Antibody mutations against a HigA family antidote

The target is an addiction module HigA family antidote: MKKFKPEHPGKFLERELKRFQLPKKPTAENLQIARTTLYRIIDGELDVTVELALKLEAAFGYPADHWLSLQLEYDLWKARKSANVTGIRRMVPEQIQAEFAML

The starting antibody Fv, numbered sequentially along each chain: VH: EVQLVQSGAEVKKPGESLNISCKASGYTFTFFYIAWVRQLPGKGLEWMGIILMSSGFKRYSPSFQGQVTISADKSISTAYLQWRSLKASDSAVYYCARVPPQYLAFDLWGRGTLVTVSS VL: QSVLTQPPSVSGAPGQRVTISCAGSSSNIGGINDVYWYQQLPGTAPKLLIYGNNNRPSGVPDRFSGSKSGTSASLAITGLQAEDEADYYCQSDDPRGPLIWVFGTGTKVTVL

The two are predicted to dock like this:
Amino acid sequence: MKKFKPEHPGKFLERELKRFQLPKKPTAENLQIARTTLYRIIDGELDVTVELALKLEAAFGYPADHWLSLQLEYDLWKARKSANVTGIRRMVPEQIQAEFAML
Amino acid sequence: EVQLVQSGAEVKKPGESLNISCKASGYTFTFFYIAWVRQLPGKGLEWMGIILMSSGFKRYSPSFQGQVTISADKSISTAYLQWRSLKASDSAVYYCARVPPQYLAFDLWGRGTLVTVSS
Amino acid sequence: QSVLTQPPSVSGAPGQRVTISCAGSSSNIGGINDVYWYQQLPGTAPKLLIYGNNNRPSGVPDRFSGSKSGTSASLAITGLQAEDEADYYCQSDDPRGPLIWVFGTGTKVTVL
């Protein structure tokens, strides 16, 4: 498994905008979001929600679960750096946990 | 071990159907794509199509649209490449490859499935 | 349909530098599309060497390097070794849309 920091989905979106030469203002208008919302997503300050993921699917052709997986991977990476699970005990048999440990 | 395990070599006749498989092992495949790549004897690599394992979203290369079917069964971590009616020109090695959404590189490859179609 | 053109073969002596070109068009490599490189040793599956034009995955020696300029990309192999004898393929995103790729024609590297 690679040890790279996952990028926020806004970074992926910014590369696609550049690749297809899509200006931010018309893009925000087509996505039916404020231009400032688009900037904040690109900067990693706002999450890609389920609703936005469906709009991005329609506009850019990557399925909604593509966008949500990028957000999930980023969120988990970020949360694991500071998460405190001290005192939470294992409540399921070991073999079931081994399957989830691969995440 | 992180790997893609492909089904074994196939010897078929023209007109027969075929379903070859690619099983993900050692990683959580749900949010990865699986791509299929053809290599004709003595020739280069050709991208055929891709499927996102979580939703079944798929896209075909224009050169292969209508010629094969790509599918997945996420309950067993397996992608499939299917022909309804094989042609002699389908004789090739078929690779599956993992494609992470983060980088869209084909970063893990199966060993290939040799398909031979002859009369 | 889309084609990335590579020389059919290149050769070099051990320790030398060889380069493999990947000629595209303004609609693929000439844009901001990423270029990828794969090594295929005889009788084996391809292996990722370079992604995102010039990034090496973990485990790929630093004697392999990628670059992109204009409508062309290049893979350089310095300090050529016998085990570098293989087929090499470039790949680019296709500008016709998301999740479309094209492979190059392939280059056989021969170590003298």

All structures and binding effects described here are computed, and none is measured.

1. VH P100, in CDR-H3, has no steady contact with the target. What does VH P100→D do? Result: The mutation is predicted to strengthen binding and becomes the baseline. The aspartate lies against target F4, while VH P101 and Q102 gain hydrogen bonds to target H66 and the K5 backbone, respectively. Removing a rigid proline may let the loop settle better.

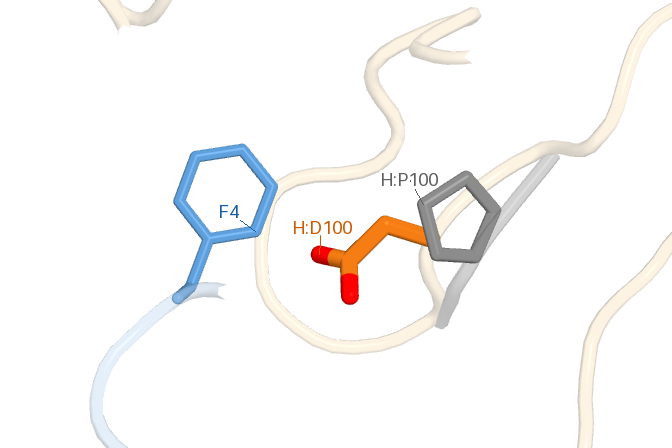
VH P100→D beside target F4, with the old side chain gray, the new one orange and target residues blue. Here and below, any dashes link polar atoms that lie close in one sampled model; the text goes by what most predictions agree on, which may be fewer bonds.

2. VH S54, in CDR-H2, hydrogen-bonds to target D65. How does VH S54→T fare? Result: Predicted affinity decreases sharply. Threonine keeps the bond and presses against D65, but VH F31 loses target S69 and VH P101 loses target H66. The extra methyl group probably crowds a tight spot and shifts nearby loops.

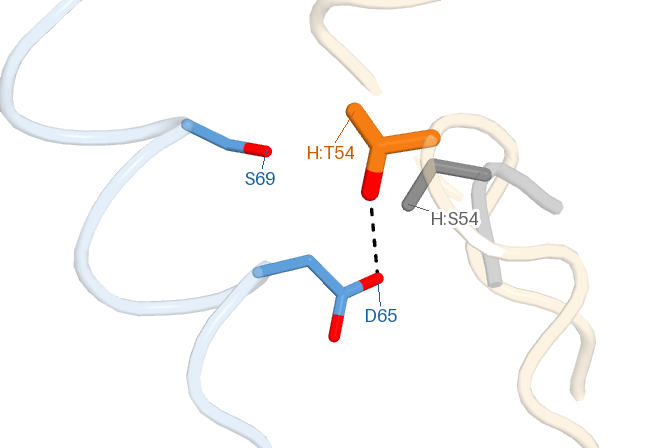
VH S54→T with target D65 and S69.

3. Neighboring VH S55 hydrogen-bonds to target D65 through both side chain and backbone. What follows from VH S55→K? Result: Computed binding goes far down. Lysine touches D65 but makes neither bond, and the same contacts with target S69 and H66 disappear. A well-placed hydroxyl seems to matter more here than an opposite charge.

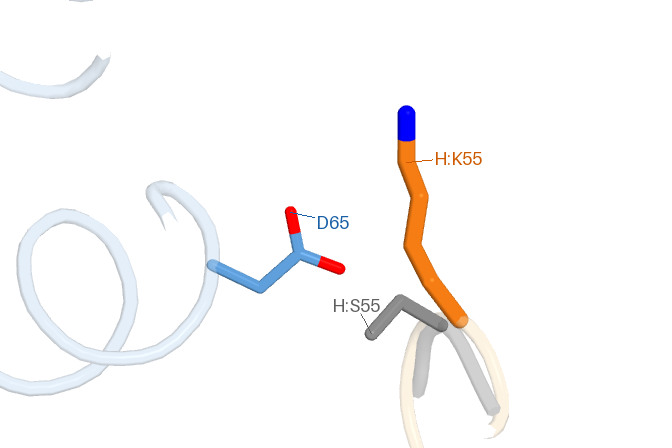
VH S55→K with target D65.

4. VH F31 rests on target S69, VH L52 lies against target P63 and D65, and VL D94 grazes target R19. What happens with VH F31→L, VH L52→M and VL D94→G together? Result: The set is predicted to weaken binding. The leucine adds target L72 and the methionine adds target H66, but VH P101 loses its hold on H66. That loss may outweigh the gains, though no single mutation can be blamed.

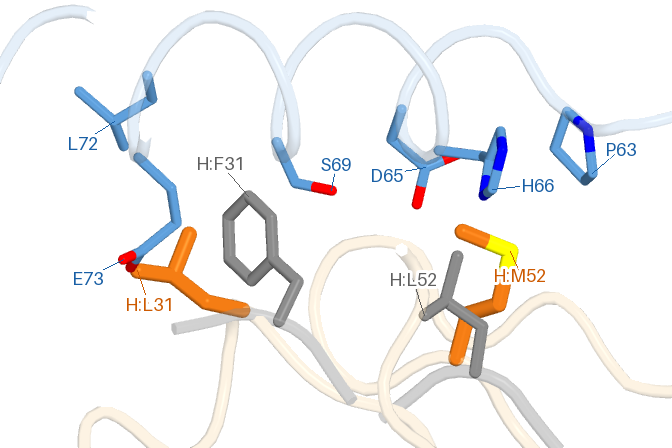
VH L52→M and F31→L with target P63, D65, H66, S69, L72 and E73.

5. VL P98, in CDR-L3, sits against target G61 and Y62. What is the effect of VL P98→S? Result: Predicted affinity decreases greatly, and the complex can no longer be modelled reliably. With no contacts to inspect, one can only infer that a small polar residue suits this patch poorly.

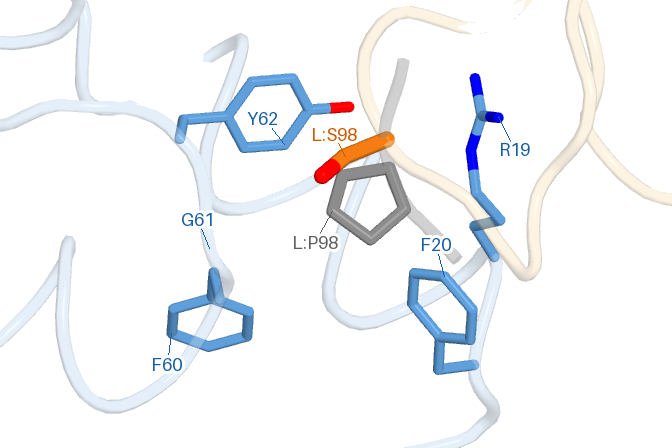
VL P98→S with target R19, F20, F60, G61 and Y62.

6. VH F57 covers target P63, VL G97 brushes target R19 and F20, and VL L99 meets target Y62. How do VH F57→M, VL G97→D and VL L99→F perform together? Result: Computed binding goes down steeply. The antibody's placement becomes uncertain, so contacts cannot explain the loss. Crowding in CDR-L3 is possible, but the three effects cannot be separated.

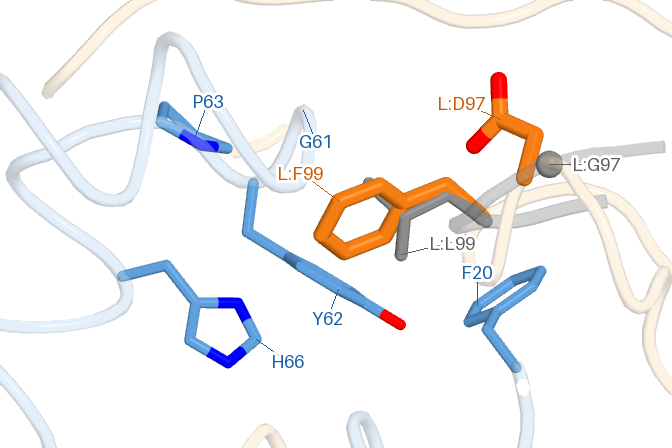
VL L99→F and G97→D, laid onto the baseline pose, with target F20, G61, Y62, P63 and H66.

7. VH L52 lies against target P63 and D65. What does VH L52→N do by itself? Result: It is predicted to weaken binding. Asparagine hydrogen-bonds to D65 but gives up leucine's close fit against both residues. The new bond apparently does not repay the lost nonpolar contact.

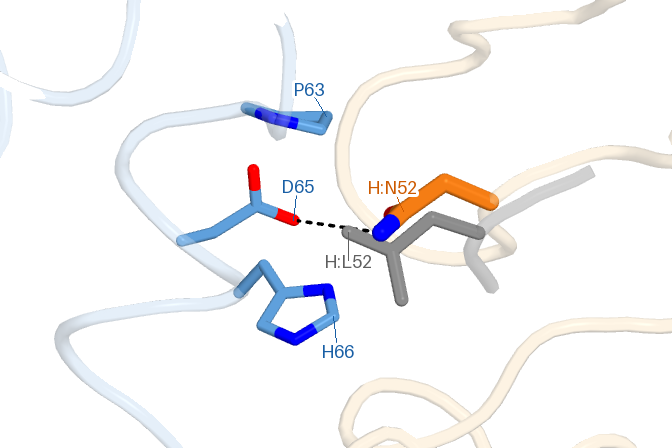
VH L52→N with target P63, D65 and H66.

8. VH P101 touches target H66 and L70, with a backbone hydrogen bond to H66. VL D93 forms a salt bridge with target R19, and VL P95 skims target F20. What comes of VH P101→L, VL D93→L and VL P95→N? Result: Predicted affinity increases greatly, and this mutant becomes the baseline. VH L101 keeps the proline's contacts, VL L93 lies along R19 without the salt bridge, and VL N95 touches the target only lightly. VH L52 trades target P63 for H66, VH Q102 regains target L70, and VH D107 reaches target M1. A snugger fit around H66 and L70 may contribute, but the gain belongs to the set.

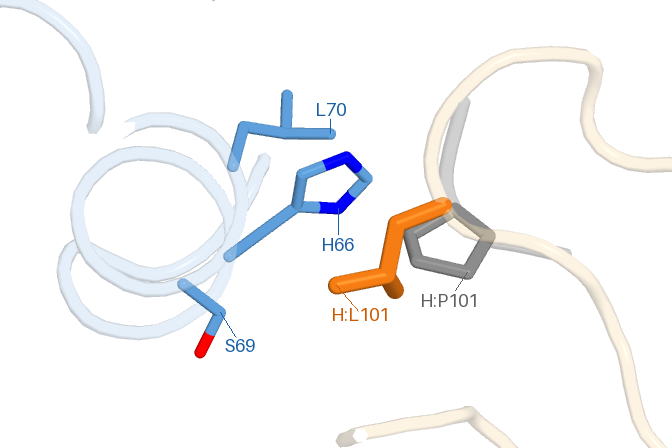
VH P101→L with target H66, S69 and L70.

9. VL P98 still contacts target G61 and Y62. What about VL P98→I? Result: Computed binding is essentially unchanged, so the baseline stays. Isoleucine keeps both contacts and adds target F20. Set beside the serine mutant, this suggests that the position needs nonpolar surface more than proline's ring.

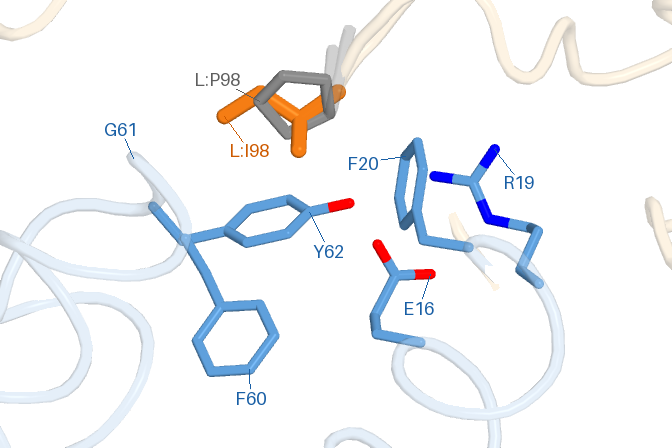
VL P98→I with target E16, R19, F20, F60, G61 and Y62.

10. VL I32, in CDR-L1, leans on target K18 and R19. What does VL I32→V change? Result: Predicted affinity stays about level, and the mutation is not kept. The shorter valine holds K18 but loses R19, so that particular contact probably contributes little.

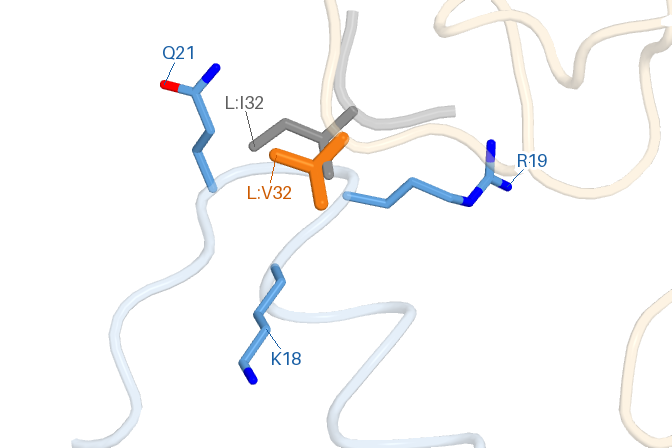
VL I32→V with target K18, R19 and Q21.

11. VH D100 touches target F4, VH L101 spans target H66 and L70, and VL N33 hydrogen-bonds to target R19. What do VH D100→W, VH L101→H and VL N33→D do together? Result: They are predicted to weaken binding severely. Tryptophan still meets F4, but the aspartate lets go of R19 despite its complementary charge. Histidine bonds to target S69 while losing L70 and the backbone bond to H66. Any of these mutations could contribute to the decline.

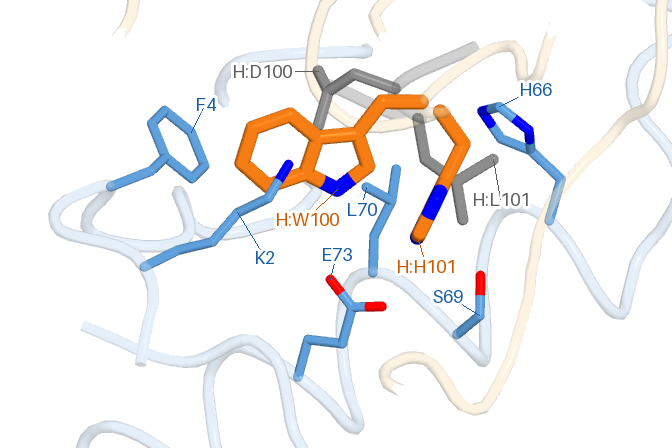
VH L101→H and D100→W with target K2, F4, H66, S69, L70 and E73.

12. VH F29, in CDR-H1, makes no lasting target contact. How does VH F29→Y fare? Result: Computed binding hardly moves, and the baseline stands. Tyrosine also stays clear of the target, which probably leaves its added hydroxyl nothing to offer the interface.

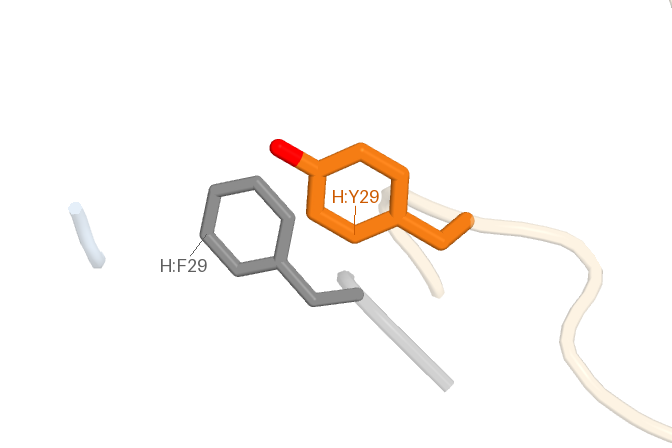
VH F29→Y, with the baseline laid onto the mutant's pose and no target residue near enough to draw.

13. VH F29 is off the interface, VH F57 covers target P63, and VL N33 bonds to target R19. What follows from VH F29→L, VH F57→H and VL N33→I? Result: Predicted affinity decreases. Leucine grazes target E73, histidine keeps P63, and isoleucine touches R19 but cannot hydrogen-bond through its side chain. The missing bond is a plausible cause, though it is not tested alone.

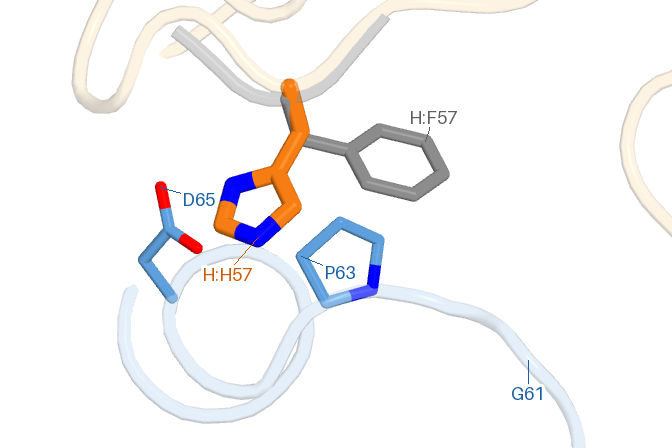
VH F57→H with target G61, P63 and D65.

14. VH G26 and Y27 have no steady target contacts, while VH L104 rests on target F12. What happens with VH G26→R, Y27→F and L104→F? Result: Computed binding goes down. VH R26 stays clear and VH F27 just reaches target L103. VH F104 spreads over target F12, Y62 and H66, while VL P98 loses target G61. The larger ring may displace CDR-L3, although the CDR-H1 mutations could also be responsible.

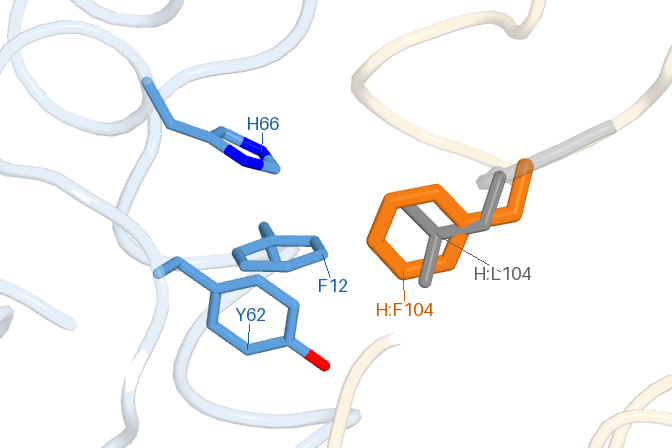
VH L104→F with target F12, Y62 and H66.

15. VH D107, at the end of CDR-H3, touches target M1 and F4. What is the effect of VH D107→T? Result: The mutation is predicted to leave binding much the same and is not carried forward. Threonine keeps both contacts, suggesting that the negative charge is dispensable.

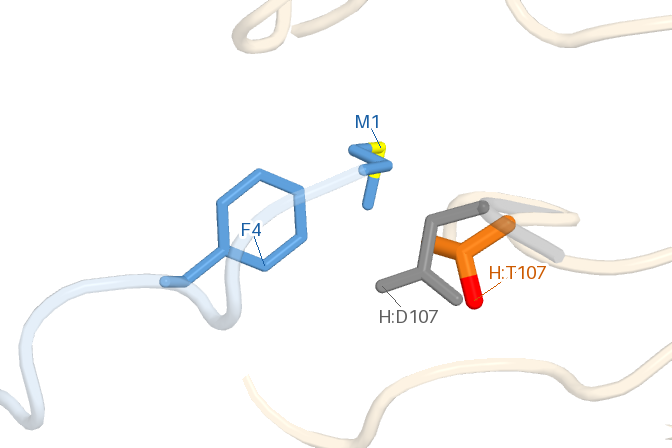
VH D107→T with target M1 and F4.

16. VH Y103 lies against target F4 and R15 and hydrogen-bonds to target E7. What does VH Y103→S do? Result: Predicted affinity decreases. Serine keeps none of these contacts, VH D100 loses F4, and VH Q102 loses target K5 and P6. The large ring seems to support its neighbors as well as reach the target itself.

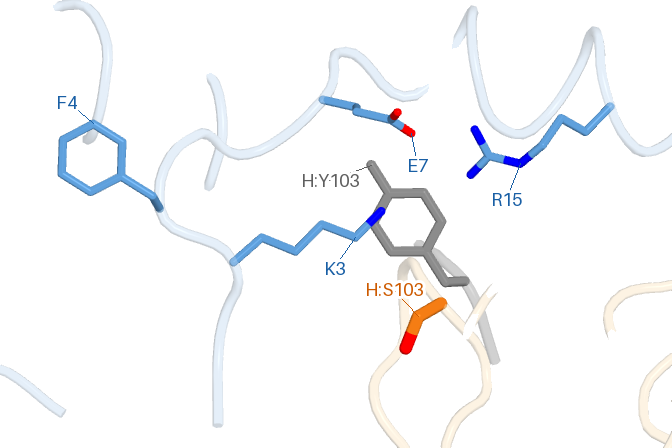
VH Y103→S with target K3, F4, E7 and R15.

17. VH D100 touches target F4, VL I32 meets target K18 and R19, and VL L93 lies along R19. How do VH D100→P, VL I32→L and VL L93→D fare together? Result: The combination is predicted to weaken binding. Proline loses F4, leucine keeps only K18, and aspartate merely brushes R19. The hydrogen bonds from VH L101 to target H66 and VH Q102 to target K5 vanish. This mirrors the first mutant and hints that proline restricts the loop, though the VL mutations may share the cost.

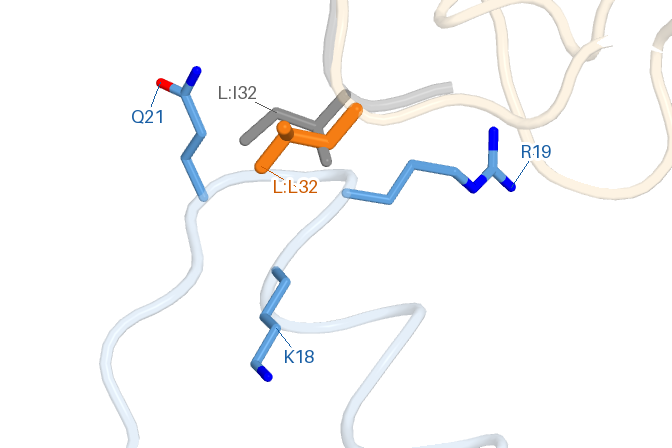
VL I32→L with target K18, R19 and Q21.

18. VH L101 contacts target H66 and L70, with a backbone bond to H66. What does VH L101→Q do alone? Result: Computed binding goes down sharply. Glutamine keeps H66 and bonds to target S69, but loses L70, as histidine did. Contacts with target M1 also disappear. The position appears to need a nonpolar side chain that reaches L70.

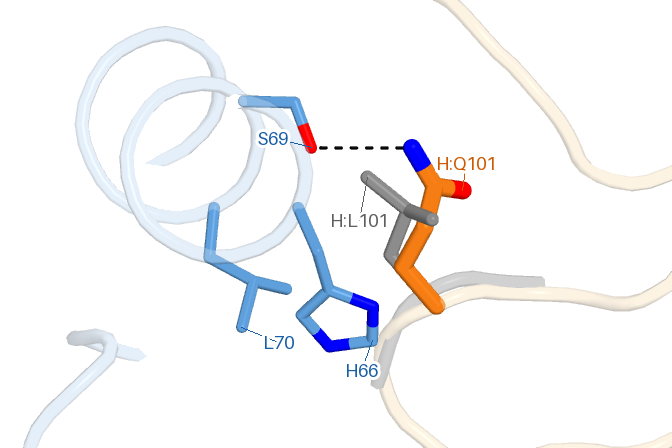
VH L101→Q with target H66, S69 and L70.

The best design overall is mutant 8, carrying VH P100→D, VH P101→L, VL D93→L and VL P95→N, with predicted binding far stronger than at the start and a confidently modelled interface: VH: EVQLVQSGAEVKKPGESLNISCKASGYTFTFFYIAWVRQLPGKGLEWMGIILMSSGFKRYSPSFQGQVTISADKSISTAYLQWRSLKASDSAVYYCARVDLQYLAFDLWGRGTLVTVSS VL: QSVLTQPPSVSGAPGQRVTISCAGSSSNIGGINDVYWYQQLPGTAPKLLIYGNNNRPSGVPDRFSGSKSGTSASLAITGLQAEDEADYYCQSLDNRGPLIWVFGTGTKVTVL

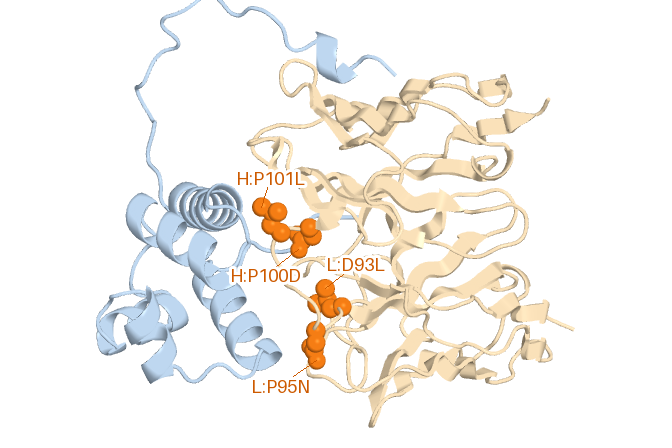
The final complex, with the target pale blue, the antibody pale orange and mutated side chains as orange spheres.

What does this target want from a binder? The predictions favor a close fit to the helix bearing target D65, H66 and L70. Serines at VH 54 and 55 hydrogen-bond to D65, VH Y33 bonds to H66, and leucines at VH 52 and 101 supply nonpolar contact. Toward the target's N-terminus, they favor aspartate over proline at VH 100 and a large tyrosine at VH 103, with VH Q102 bonding to the target backbone. VL 98 does best with a nonpolar residue against target G61 and Y62. Keeping VL N33 and L93 beside target R19 is supported less firmly, since both change only in combinations. VH F29→Y, VH D107→T and VL I32→V are tolerated.

The predictions argue against enlarging the CDR-H2 serines, shrinking VH Y103 to serine, and putting polar side chains at VH 52, VH 101 or VL 98, even where a new hydrogen bond forms.